Side-chain replacements in a minibinder against an SbsA Ig-like domain-containing protein

A lone tryptophan marks the binding site on the target, an SbsA Ig-like domain-containing protein from a Gammaproteobacteria bacterium. The binder is a helical protein of 71 residues. All structures and outcomes here are computed, and none has been tested by experiment.

Target sequence: MRCHSGAGAPQGLQLDAAHSYALLVGVPSNEEPSLLRVKPGFPDSSYIVLKLEGSSGIVGAQMPFGGPPLPQSTIDVIRQWISDGAASGPMAGAAAARFAVTATFPEGEALVAPPLARIVVAFSHELDASLINDTTVHLERLGSGAPEPAGALSLRLAEGNPRALLIIPRGTLAAGSYRLTLRGSGGGALADVNARALGSDYVSEFIVDITP

Starting binder: SMADVIEEARRRLREMKRRGAPPVEVMAVLMDFIEAASRLGDPDYAGETREVMQDLIALLEERREERRRRQ

Computed backbone of the complex, before any changes:
């Protein structure tokens, strides 16, 4: 994971927090995609807690491996953070006048190891979910010919996080180059809940590589 | 390698302490570390893995206490 800290700019500071929130809260876990990494308000249903406590349903060993679990008082710090709503921090969008993409995973030009279970797009403001569809969000595989659709996608906002769009391939993404396009202008283009449009298409390209 | 995963986590921990990173960032680093360490499962690093996790959770607790005082 790459993490940027903004150098003195309000939007830069918001990017660090928004980036972290978008990759964590309401996001399916990599090891067991049927469970969220963190489900706000529900520590017993959050994969991080199951993994720390060694609960049934985890993939692999409890963490930390090779020894006893952490003391329950230590794990309870995390449980309490989740119970409190996963630090539902201030919505930072008021500082930015424009509705914009603030971060993605994978980042533009990133090289990621398969399997890529999900793509996450963070926005400056709450995305209007009624505008999310296969016309406004599409993923293409690049090759020697014309780009081809990468396959069917499930599209939704992260649970408890309306600033994060989850783009979930329904099949396995093969090794190769990919282009994510978010439609930003014209009728039906992506906009926030106050009808501020993205303004122009957002395009991000990344590579899925069999040897990371 | 597990050595690289440990070193990266420690570097991120030092940076977050210096910057005063928010709790959600500490949690994201912890989750990434847990997943990477779980995938590698290297028993030679069981002690260091435990130490990194404890340090990250201690920082999380510290940042939560600071936010409470400001509220």
């Amino acid at each position: 994971m790459r993490c940027h800290s903004g150098a003195g700019a309000p939007q830069g500071l918001q990017l660090d927090a928004a980036h972290s929130y978008a990759l964590l809260v309401g996001v399916p876990s990599n090891e067991e995609p049927s469970l969220l990494r963190v489900k706000p308000g529900f520590p017993d249903s959050s994969y991080i807690v199951l993994k720390l406590e060694g609960s049934s349903g985890i993939v692999g060993a409890q963490m930390p491996f090779g020894g006893p679990p952490l003391p329950q008082s230590t794990i309870d710090v995390i449980r309490q953070w989740i119970s409190d709503g996963a630090a539902s921090g201030p919505m930072a969008g008021a500082a930015a006048a424009r509705f914009a993409v603030t971060a993605t995973f994978p980042e533009g030009e990133a090289l990621v190891a398969p399997p890529l279970a999900r793509i996450v797009v963070a926005f400056s403001h709450e995305l209007d979910a009624s505008l999310i569809n296969d016309t406004t969000v599409h993923l293409e595989r690049l090759g020697s010919g014309a780009p081809e659709p990468a396959g069917a996608l499930s599209l939704r906002l992260a649970e408890g996080n309306p600033r994060a769009l989850l783009i979930i391939p329904r099949g396995t993404l093969a090794a190769g180059s990919y282009r994510l396009t978010l439609r930003g202008s014209g009728g039906g283009a992506l906009a926030d809940v106050n009808a501020r449009a993205l303004g122009s298409d957002y395009v991000s390209e990344f590579i899925v590589d069999i040897t990371p | 390698s597990m050595a690289d995963v440990i070193e990266e986590a420690r570097r991120r921990l030092r940076e977050m302490k210096r910057r005063g990173a928010p709790p959600v960032e500490v949690m994201a680093v912890l989750m990434d570390f847990i997943e990477a360490a779980s995938r590698l499962g290297d028993p030679d690093y069981a002690g260091e893995t435990r130490e990194v996790m404890q340090d990250l959770i201690a920082l999380l607790e510290e940042r939560r206490e600071e936010r409470r005082r400001r509220q």

The tryptophan, Trp81, belongs to a largely nonpolar target surface that includes Ile48, Val77 and Ile78 and extends to a loop carrying Met63, Pro64 and Phe65. The binder covers it with helices 2 and 3. Each trial is compared with the parent, the best design up to that point. Replaced residues are the binder's, and their contact partners are the target's.

Trial 1 combines p.Ala28Gly, p.Asp32Gly and p.Glu35Ser in helix 2 with p.Ala46Ser in helix 3. In the parent, Ala28 rests on Ser20, Asp32 grazes Arg37, Glu35 bonds to Asn30 and Arg37, and Ala46 meets Phe65 and Gly66. The result is a large predicted loss, with a shifted pose. Gly28 and Ser46 form hydrogen bonds, but Ser35 has no steady partner. The lost salt bridge and two helix-weakening glycines may both contribute.

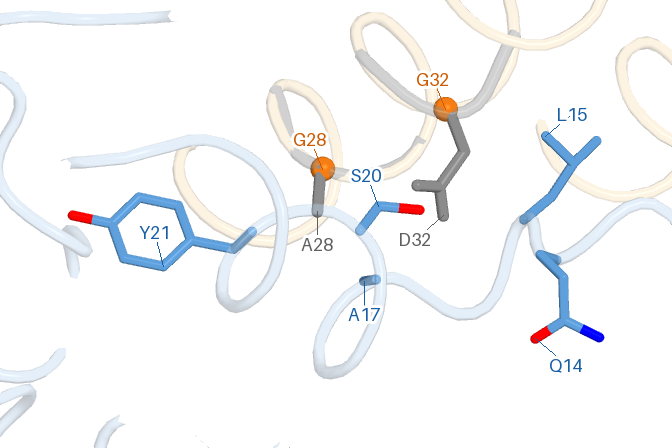
Replacements p.Ala28Gly and p.Asp32Gly near target Leu15 and Ser20, with the old binder laid onto the new pose, old side chains gray, new ones orange and target residues blue. Only one of the repeated predictions is pictured each time, with dashes for its possible hydrogen bonds; some don't hold up in repeat predictions, and the text doesn't count them.

Trial 2 makes p.Glu25Ile and p.Glu35Phe in helix 2, and p.Ile57Ala and p.Arg64Ser in helix 3. Glu25 skirts Asp16 and Ser20, Glu35 pairs with Arg37, Ile57 covers Thr74, Val77 and Ile78, and Arg64 lies across Gln80 and Trp81 to pair with Asp84. The variant scores far below the parent. The pose moves, and although Phe35 finds Leu24, Arg37 and Ile48, both salt bridges vanish and Ala57 falls short of Val77 and Ile78. Shrinking the helix 3 side chains plausibly adds to the cost.

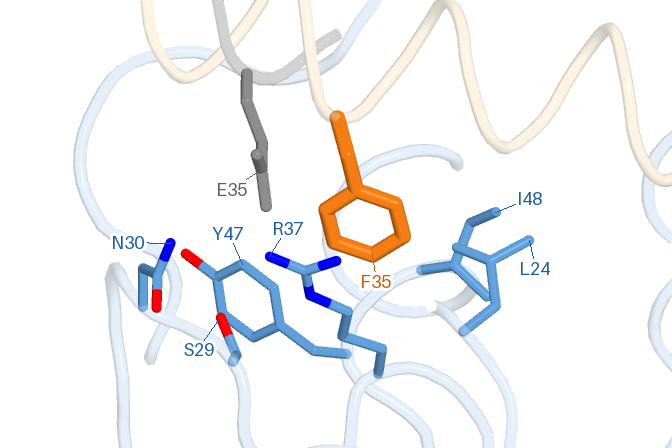
Replacement p.Glu35Phe beside target Leu24, Asn30, Arg37 and Ile48.

Trial 3 tests p.Arg64Met alone, at the arginine touching Gln80, Trp81 and Asp84. The prediction is essentially unchanged, and the parent stays. Methionine keeps the Gln80 and Trp81 contacts without the salt bridge, suggesting that a long side chain serves here even without a charge.

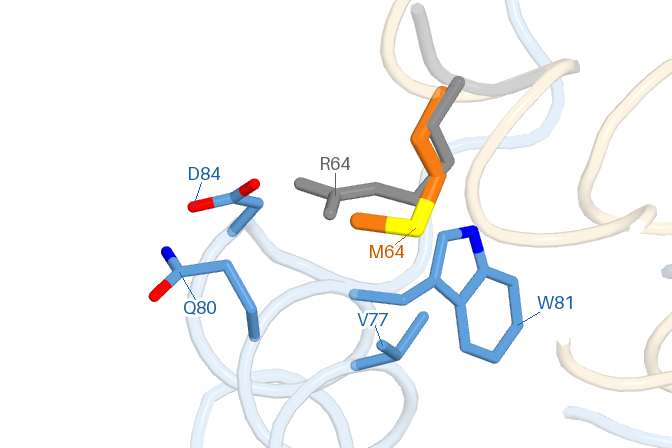
Replacement p.Arg64Met near target Gln80, Trp81 and Asp84.

Trial 4 introduces p.Asp42Phe in the loop between helices 2 and 3, where the aspartate only brushes Phe65. A predicted loss follows. The new ring makes no firmer contact, while binder Pro43 takes over from Ala46 against Phe65. An exposed hydrophobic group may suit this loop poorly, though the contacts do not settle the cause.

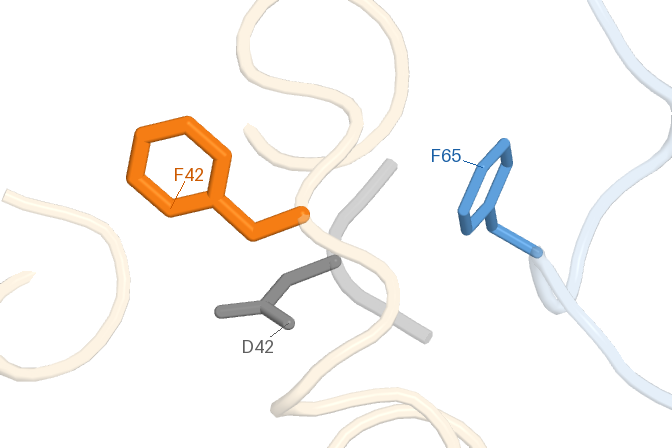
Replacement p.Asp42Phe near target Phe65.

Trial 5 brings together p.Ser38Asp, p.Pro43Ala, p.Thr49Glu and p.Leu60Phe. Ser38, in helix 2, hydrogen-bonds to Glu31 and Lys51 and touches Met63. Pro43 and Thr49 lie at the fringe of the Phe65 loop, and Leu60 meets Val77. The variant scores level with the parent and is not kept. Asp38 pairs with Lys51 but approaches the like-charged Glu31, Ala43 and Glu49 engage Phe65, and Phe60 reaches Trp81. Benefits and costs may cancel.

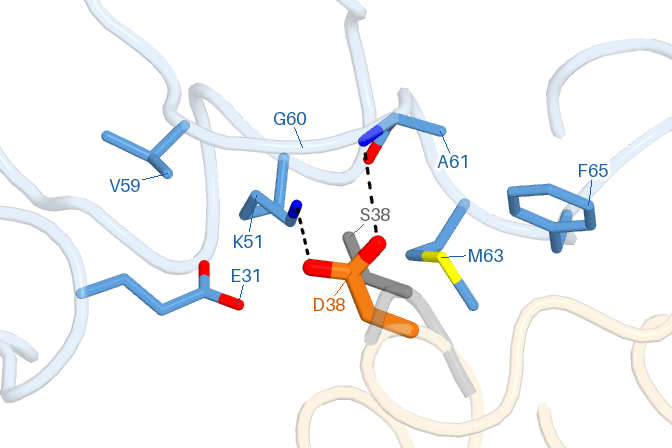
Replacement p.Ser38Asp among target Glu31, Lys51, Ala61 and Met63.

Trial 6 comprises p.Val24Ile, p.Glu35Lys, p.Glu61Asp and p.Arg64His. Val24, early in helix 2, sits against Ser20, Tyr21 and Trp81, Glu61 touches Val77, and Glu35 and Arg64 pair with Arg37 and Asp84, respectively. Together they give a predicted loss. Ile24 adds Ala17, Asp61 stays on Val77 and His64 hydrogen-bonds to Asp84, but Lys35 holds no steady contact. The charge reversal is a likely culprit, though it is not isolated here.

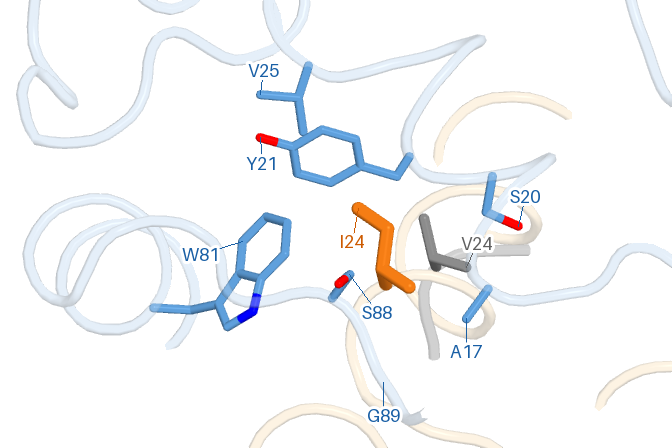
Replacement p.Val24Ile beside target Ala17, Ser20, Tyr21 and Trp81.

Trial 7 is p.Thr49Gln, in helix 3, where threonine hardly reaches Met63, Pro64 and Phe65. This yields a predicted gain, and the variant becomes the parent. Glutamine lies against Phe65 and hydrogen-bonds to its backbone, while binder Ile34, Pro43 and Met53 gain contacts. The longer side chain probably spans a gap that threonine cannot, and it also favors a helix more.

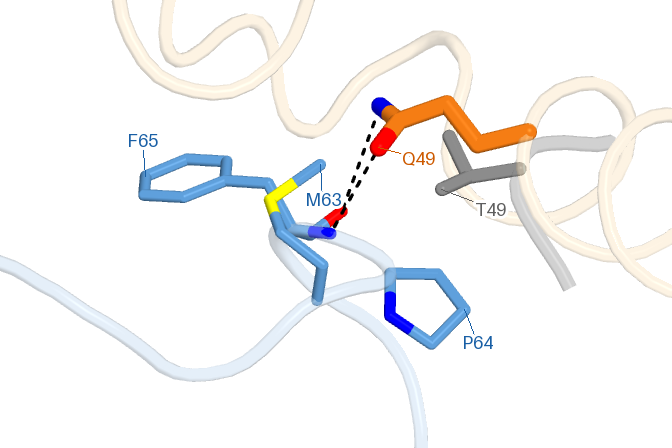
Replacement p.Thr49Gln beside target Met63, Pro64 and Phe65.

Trial 8 applies p.Glu35Lys by itself, replacing the glutamate that bonds to Asn30 and Arg37. The predicted loss is large. Lysine puts a positive charge next to Arg37, and binder Ser38 loses its hydrogen bond to Glu31. Exchanging attraction for repulsion is the likely reason.

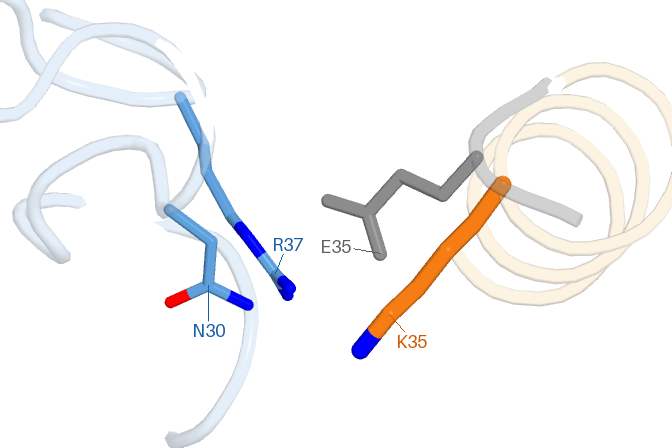
Replacement p.Glu35Lys near target Asn30 and Arg37.

In trial 9, p.Glu61Asn alters a helix 3 residue whose one partner is Val77. The outcome is about even, so Glu61 remains. Asparagine makes the same contact, which apparently needs no negative charge.

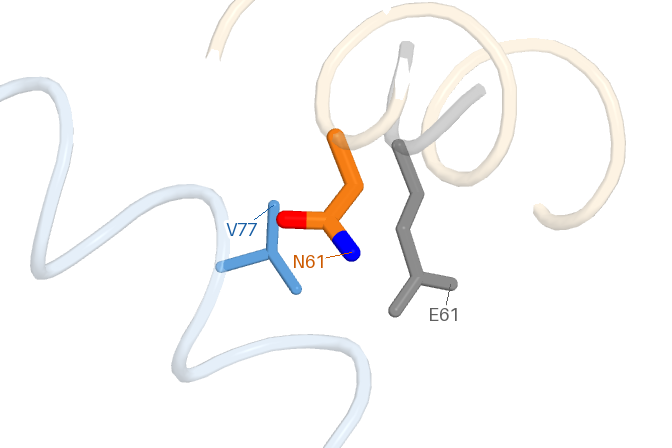
Replacement p.Glu61Asn next to target Val77.

Trial 10 joins p.Ser38Met, p.Arg50Ile, p.Ile57Thr and p.Arg64Tyr. Ser38 bonds to Glu31 and Lys51, Arg50 touches Leu70 and bonds to the backbone of Pro68 and Pro69, Ile57 covers Thr74, Val77 and Ile78, and Arg64 spans Gln80, Trp81 and Asp84. This design scores far below the parent. Met38 and Ile50 make only nonpolar contacts, Thr57 retains just Thr74, and Tyr64 just Trp81. Lost hydrogen bonds and thinner packing at position 57 could each be responsible.

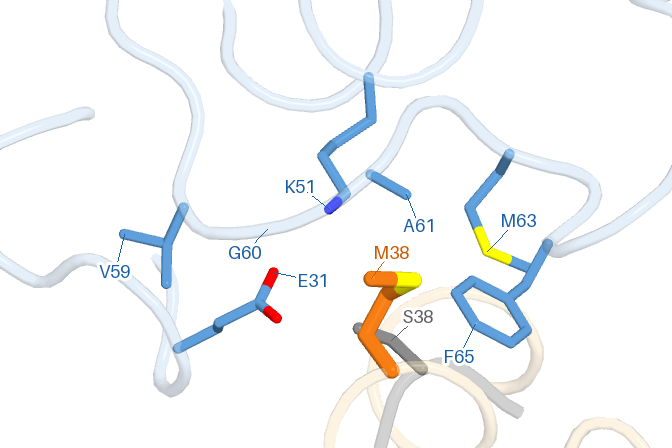
Replacement p.Ser38Met among target Glu31, Lys51 and Met63.

Trial 11 carries p.Ala28Leu, p.Gly41Pro, p.Glu61Arg and p.Arg67Glu. Ala28 touches Ser20 and Glu61 touches Val77, whereas the loop residue Gly41 only grazes Phe65, as Arg67 does Ala87 and Ser88. The set scores above the parent, and all four replacements are carried forward. Leu28 extends to Leu23, Pro41 settles against Phe65, Arg61 stays on Val77, and Glu67 remains peripheral. Added nonpolar contact and a stiffer loop are plausible reasons, but no single replacement can be credited.

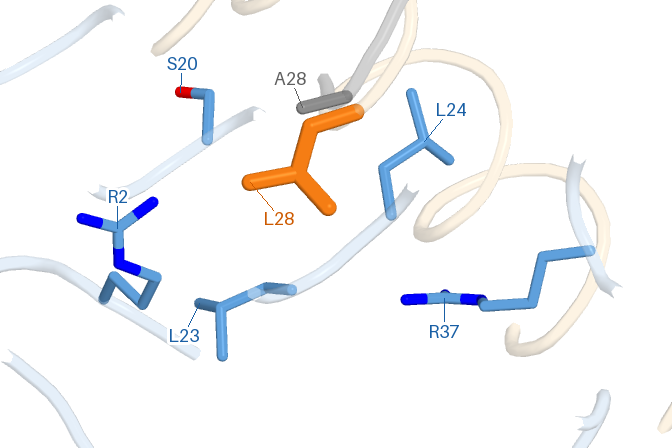
Replacement p.Ala28Leu near target Ser20, Leu23 and Leu24.

Trial 12 consists of p.Ala21Met, p.Glu35Asp, p.Ala46Gln and p.Glu67Tyr. Ala21, in a loop, skims Leu13, Glu35 pairs with Arg37, Ala46 meets Gly66, and Glu67 skims Gly89 and Pro90. The model returns a predicted loss. Asp35 keeps the salt bridge and adds Asn30, and Gln46 adds Gly67, but Met21 and Tyr67 find no steady partner. Binder Ser38 loses both hydrogen bonds and binder Arg19 its salt bridge to Asp16, which may explain the decline.

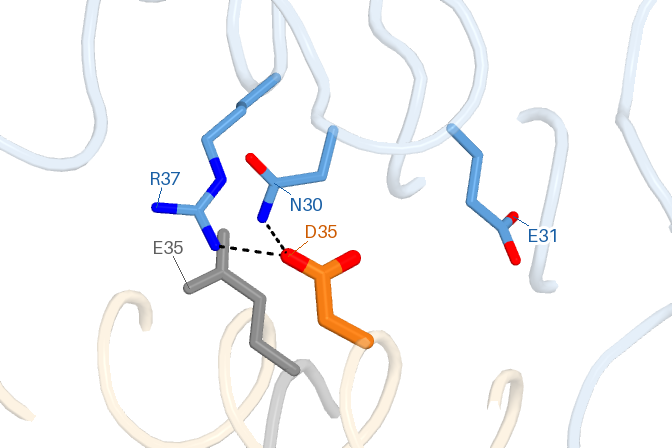
Replacement p.Glu35Asp near target Asn30, Glu31 and Arg37.

Trial 13 makes p.Gln49Arg, at the glutamine bonded to the Phe65 backbone. It scores below the parent. Arginine preserves that bond and leans on Phe65, while binder Pro43 loses contact there. These small changes do not clearly explain the result, but the hydrogen bond alone seems insufficient.

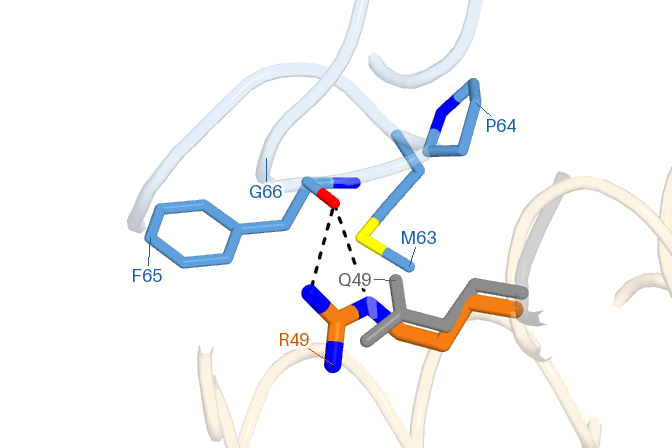
Replacement p.Gln49Arg beside target Pro64, Phe65 and Gly66.

Trial 14 is p.Asp44Ser, at a loop position without a steady target contact. No appreciable change is predicted, and the parent stands. Serine likewise has no partner, consistent with a position outside the interface.

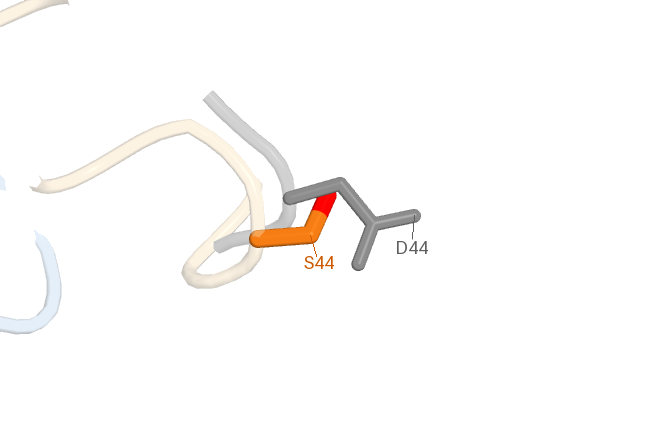
Replacement p.Asp44Ser, with no target residue near enough to draw.

Trial 15 examines p.Arg50Leu. This helix 3 arginine rests on Pro64 and Leu70 and bonds to the backbone of Pro68 and Pro69. The two designs score alike, and arginine is retained. Leucine keeps both nonpolar contacts without the hydrogen bonds, so those bonds appear dispensable when the packing survives.

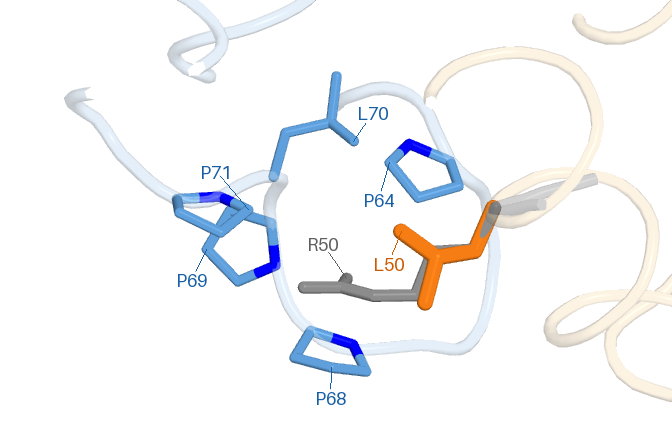
Replacement p.Arg50Leu near target Pro64, Pro68, Pro69 and Leu70.

Trial 16 groups p.Leu28Trp, p.Met31Phe, p.Gln49Met and p.Arg50Tyr. Leu28 touches Ser20 and Leu23, Met31 in helix 2 touches Leu24, Arg37 and Ile48, and Gln49 and Arg50 bond to the backbone of the Phe65 loop. The prediction is a near tie, leaving the parent in place. Trp28 adds Leu24, Phe31 keeps the methionine's partners, and Met49 and Tyr50 lie against the loop without hydrogen bonds. Binder Asp32 and Glu35 both lose salt bridges to Arg37, a cost that broader packing may offset.

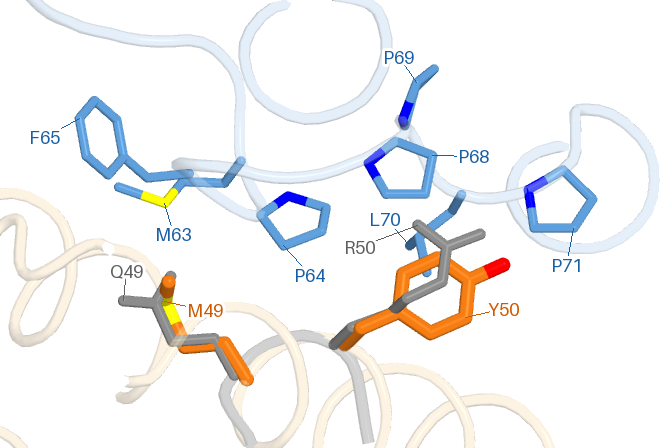
Replacements p.Arg50Tyr and p.Gln49Met along target Pro64, Phe65, Pro68 and Leu70.

Trial 17 places p.Arg11His in helix 1, where the arginine has no steady partner. The effect is neutral, and the replacement is dropped. Histidine also makes no lasting contact, probably because this position lies away from the site.

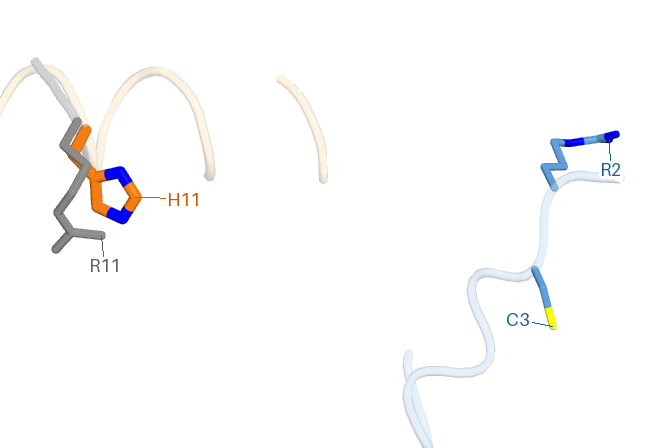
Replacement p.Arg11His, with target Arg2 and Cys3.

Trial 18 combines p.Pro22Ile, p.Glu25Tyr, p.Ile34Phe and p.Ser38His. Pro22, just before helix 2, touches Leu13 and Ala17, and Glu25 sits near the like-charged Asp16. Ile34 fits among Ile48, Lys51, Leu52 and Met63, and Ser38 bonds to Glu31 and Lys51. A large predicted loss results. Tyr25 rests on Asp16, but Ile22 loses Leu13, Phe34 loses Ile48 and Leu52, His38 loses Lys51, and binder Arg19 parts from Asp16. The larger rings at 34 and 38 may fit poorly, although neither is tested alone.

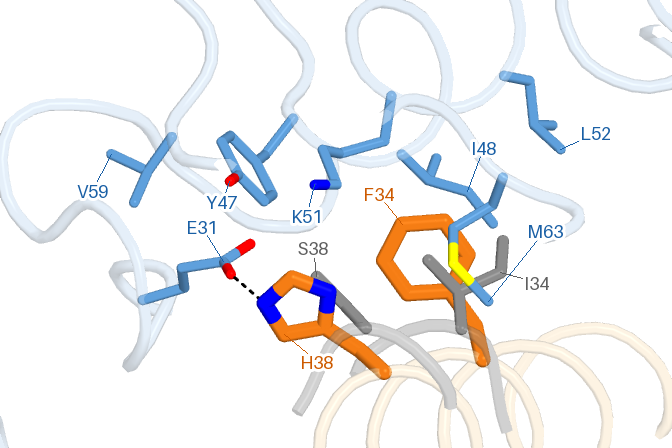
Replacements p.Ile34Phe and p.Ser38His among target Glu31, Ile48, Lys51, Leu52 and Met63.

The best design overall is that of trial 11, bearing p.Ala28Leu, p.Gly41Pro, p.Thr49Gln, p.Glu61Arg and p.Arg67Glu. It scores far above the starting binder, and its interface is predicted with confidence.

Final binder: SMADVIEEARRRLREMKRRGAPPVEVMLVLMDFIEAASRLPDPDYAGEQREVMQDLIALLRERREEERRRQ

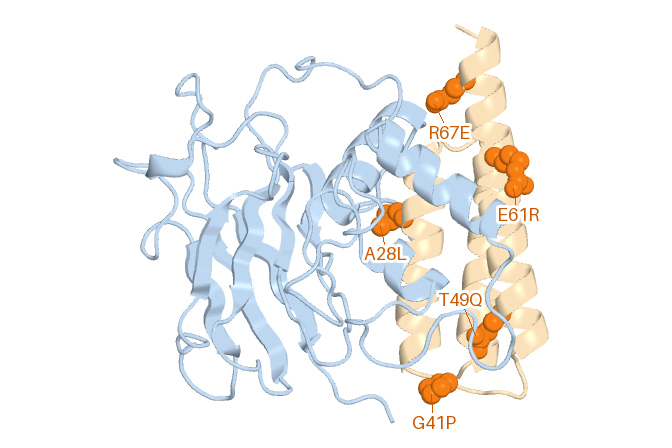
The final complex, with the target pale blue, the binder pale orange and side chains that differ from the start as orange spheres.

The predictions favor a binder that covers the target's nonpolar surface with Val24, Met27, Leu30, Met31 and Ile34 from helix 2 and Met53, Ile57 and Leu60 from helix 3, although none of these is varied alone. Around this core they favor glutamate at binder position 35 facing target Arg37, a small polar residue at 38 between target Glu31 and Lys51, and glutamine at 49 against target Phe65. Leucine at 28 and proline at 41 are supported as part of a group. Binder positions 50 and 64 accept leucine and methionine, respectively, in place of arginine, and 11, 44 and 61 tolerate the polar replacements tried.

The predictions disfavor lysine at binder position 35 most clearly, and also arginine at 49 and phenylalanine at 42. On the weaker evidence of combined replacements, they argue against glycines in helix 2, a smaller residue at 57, an aromatic ring at 34 and bulky side chains at 38.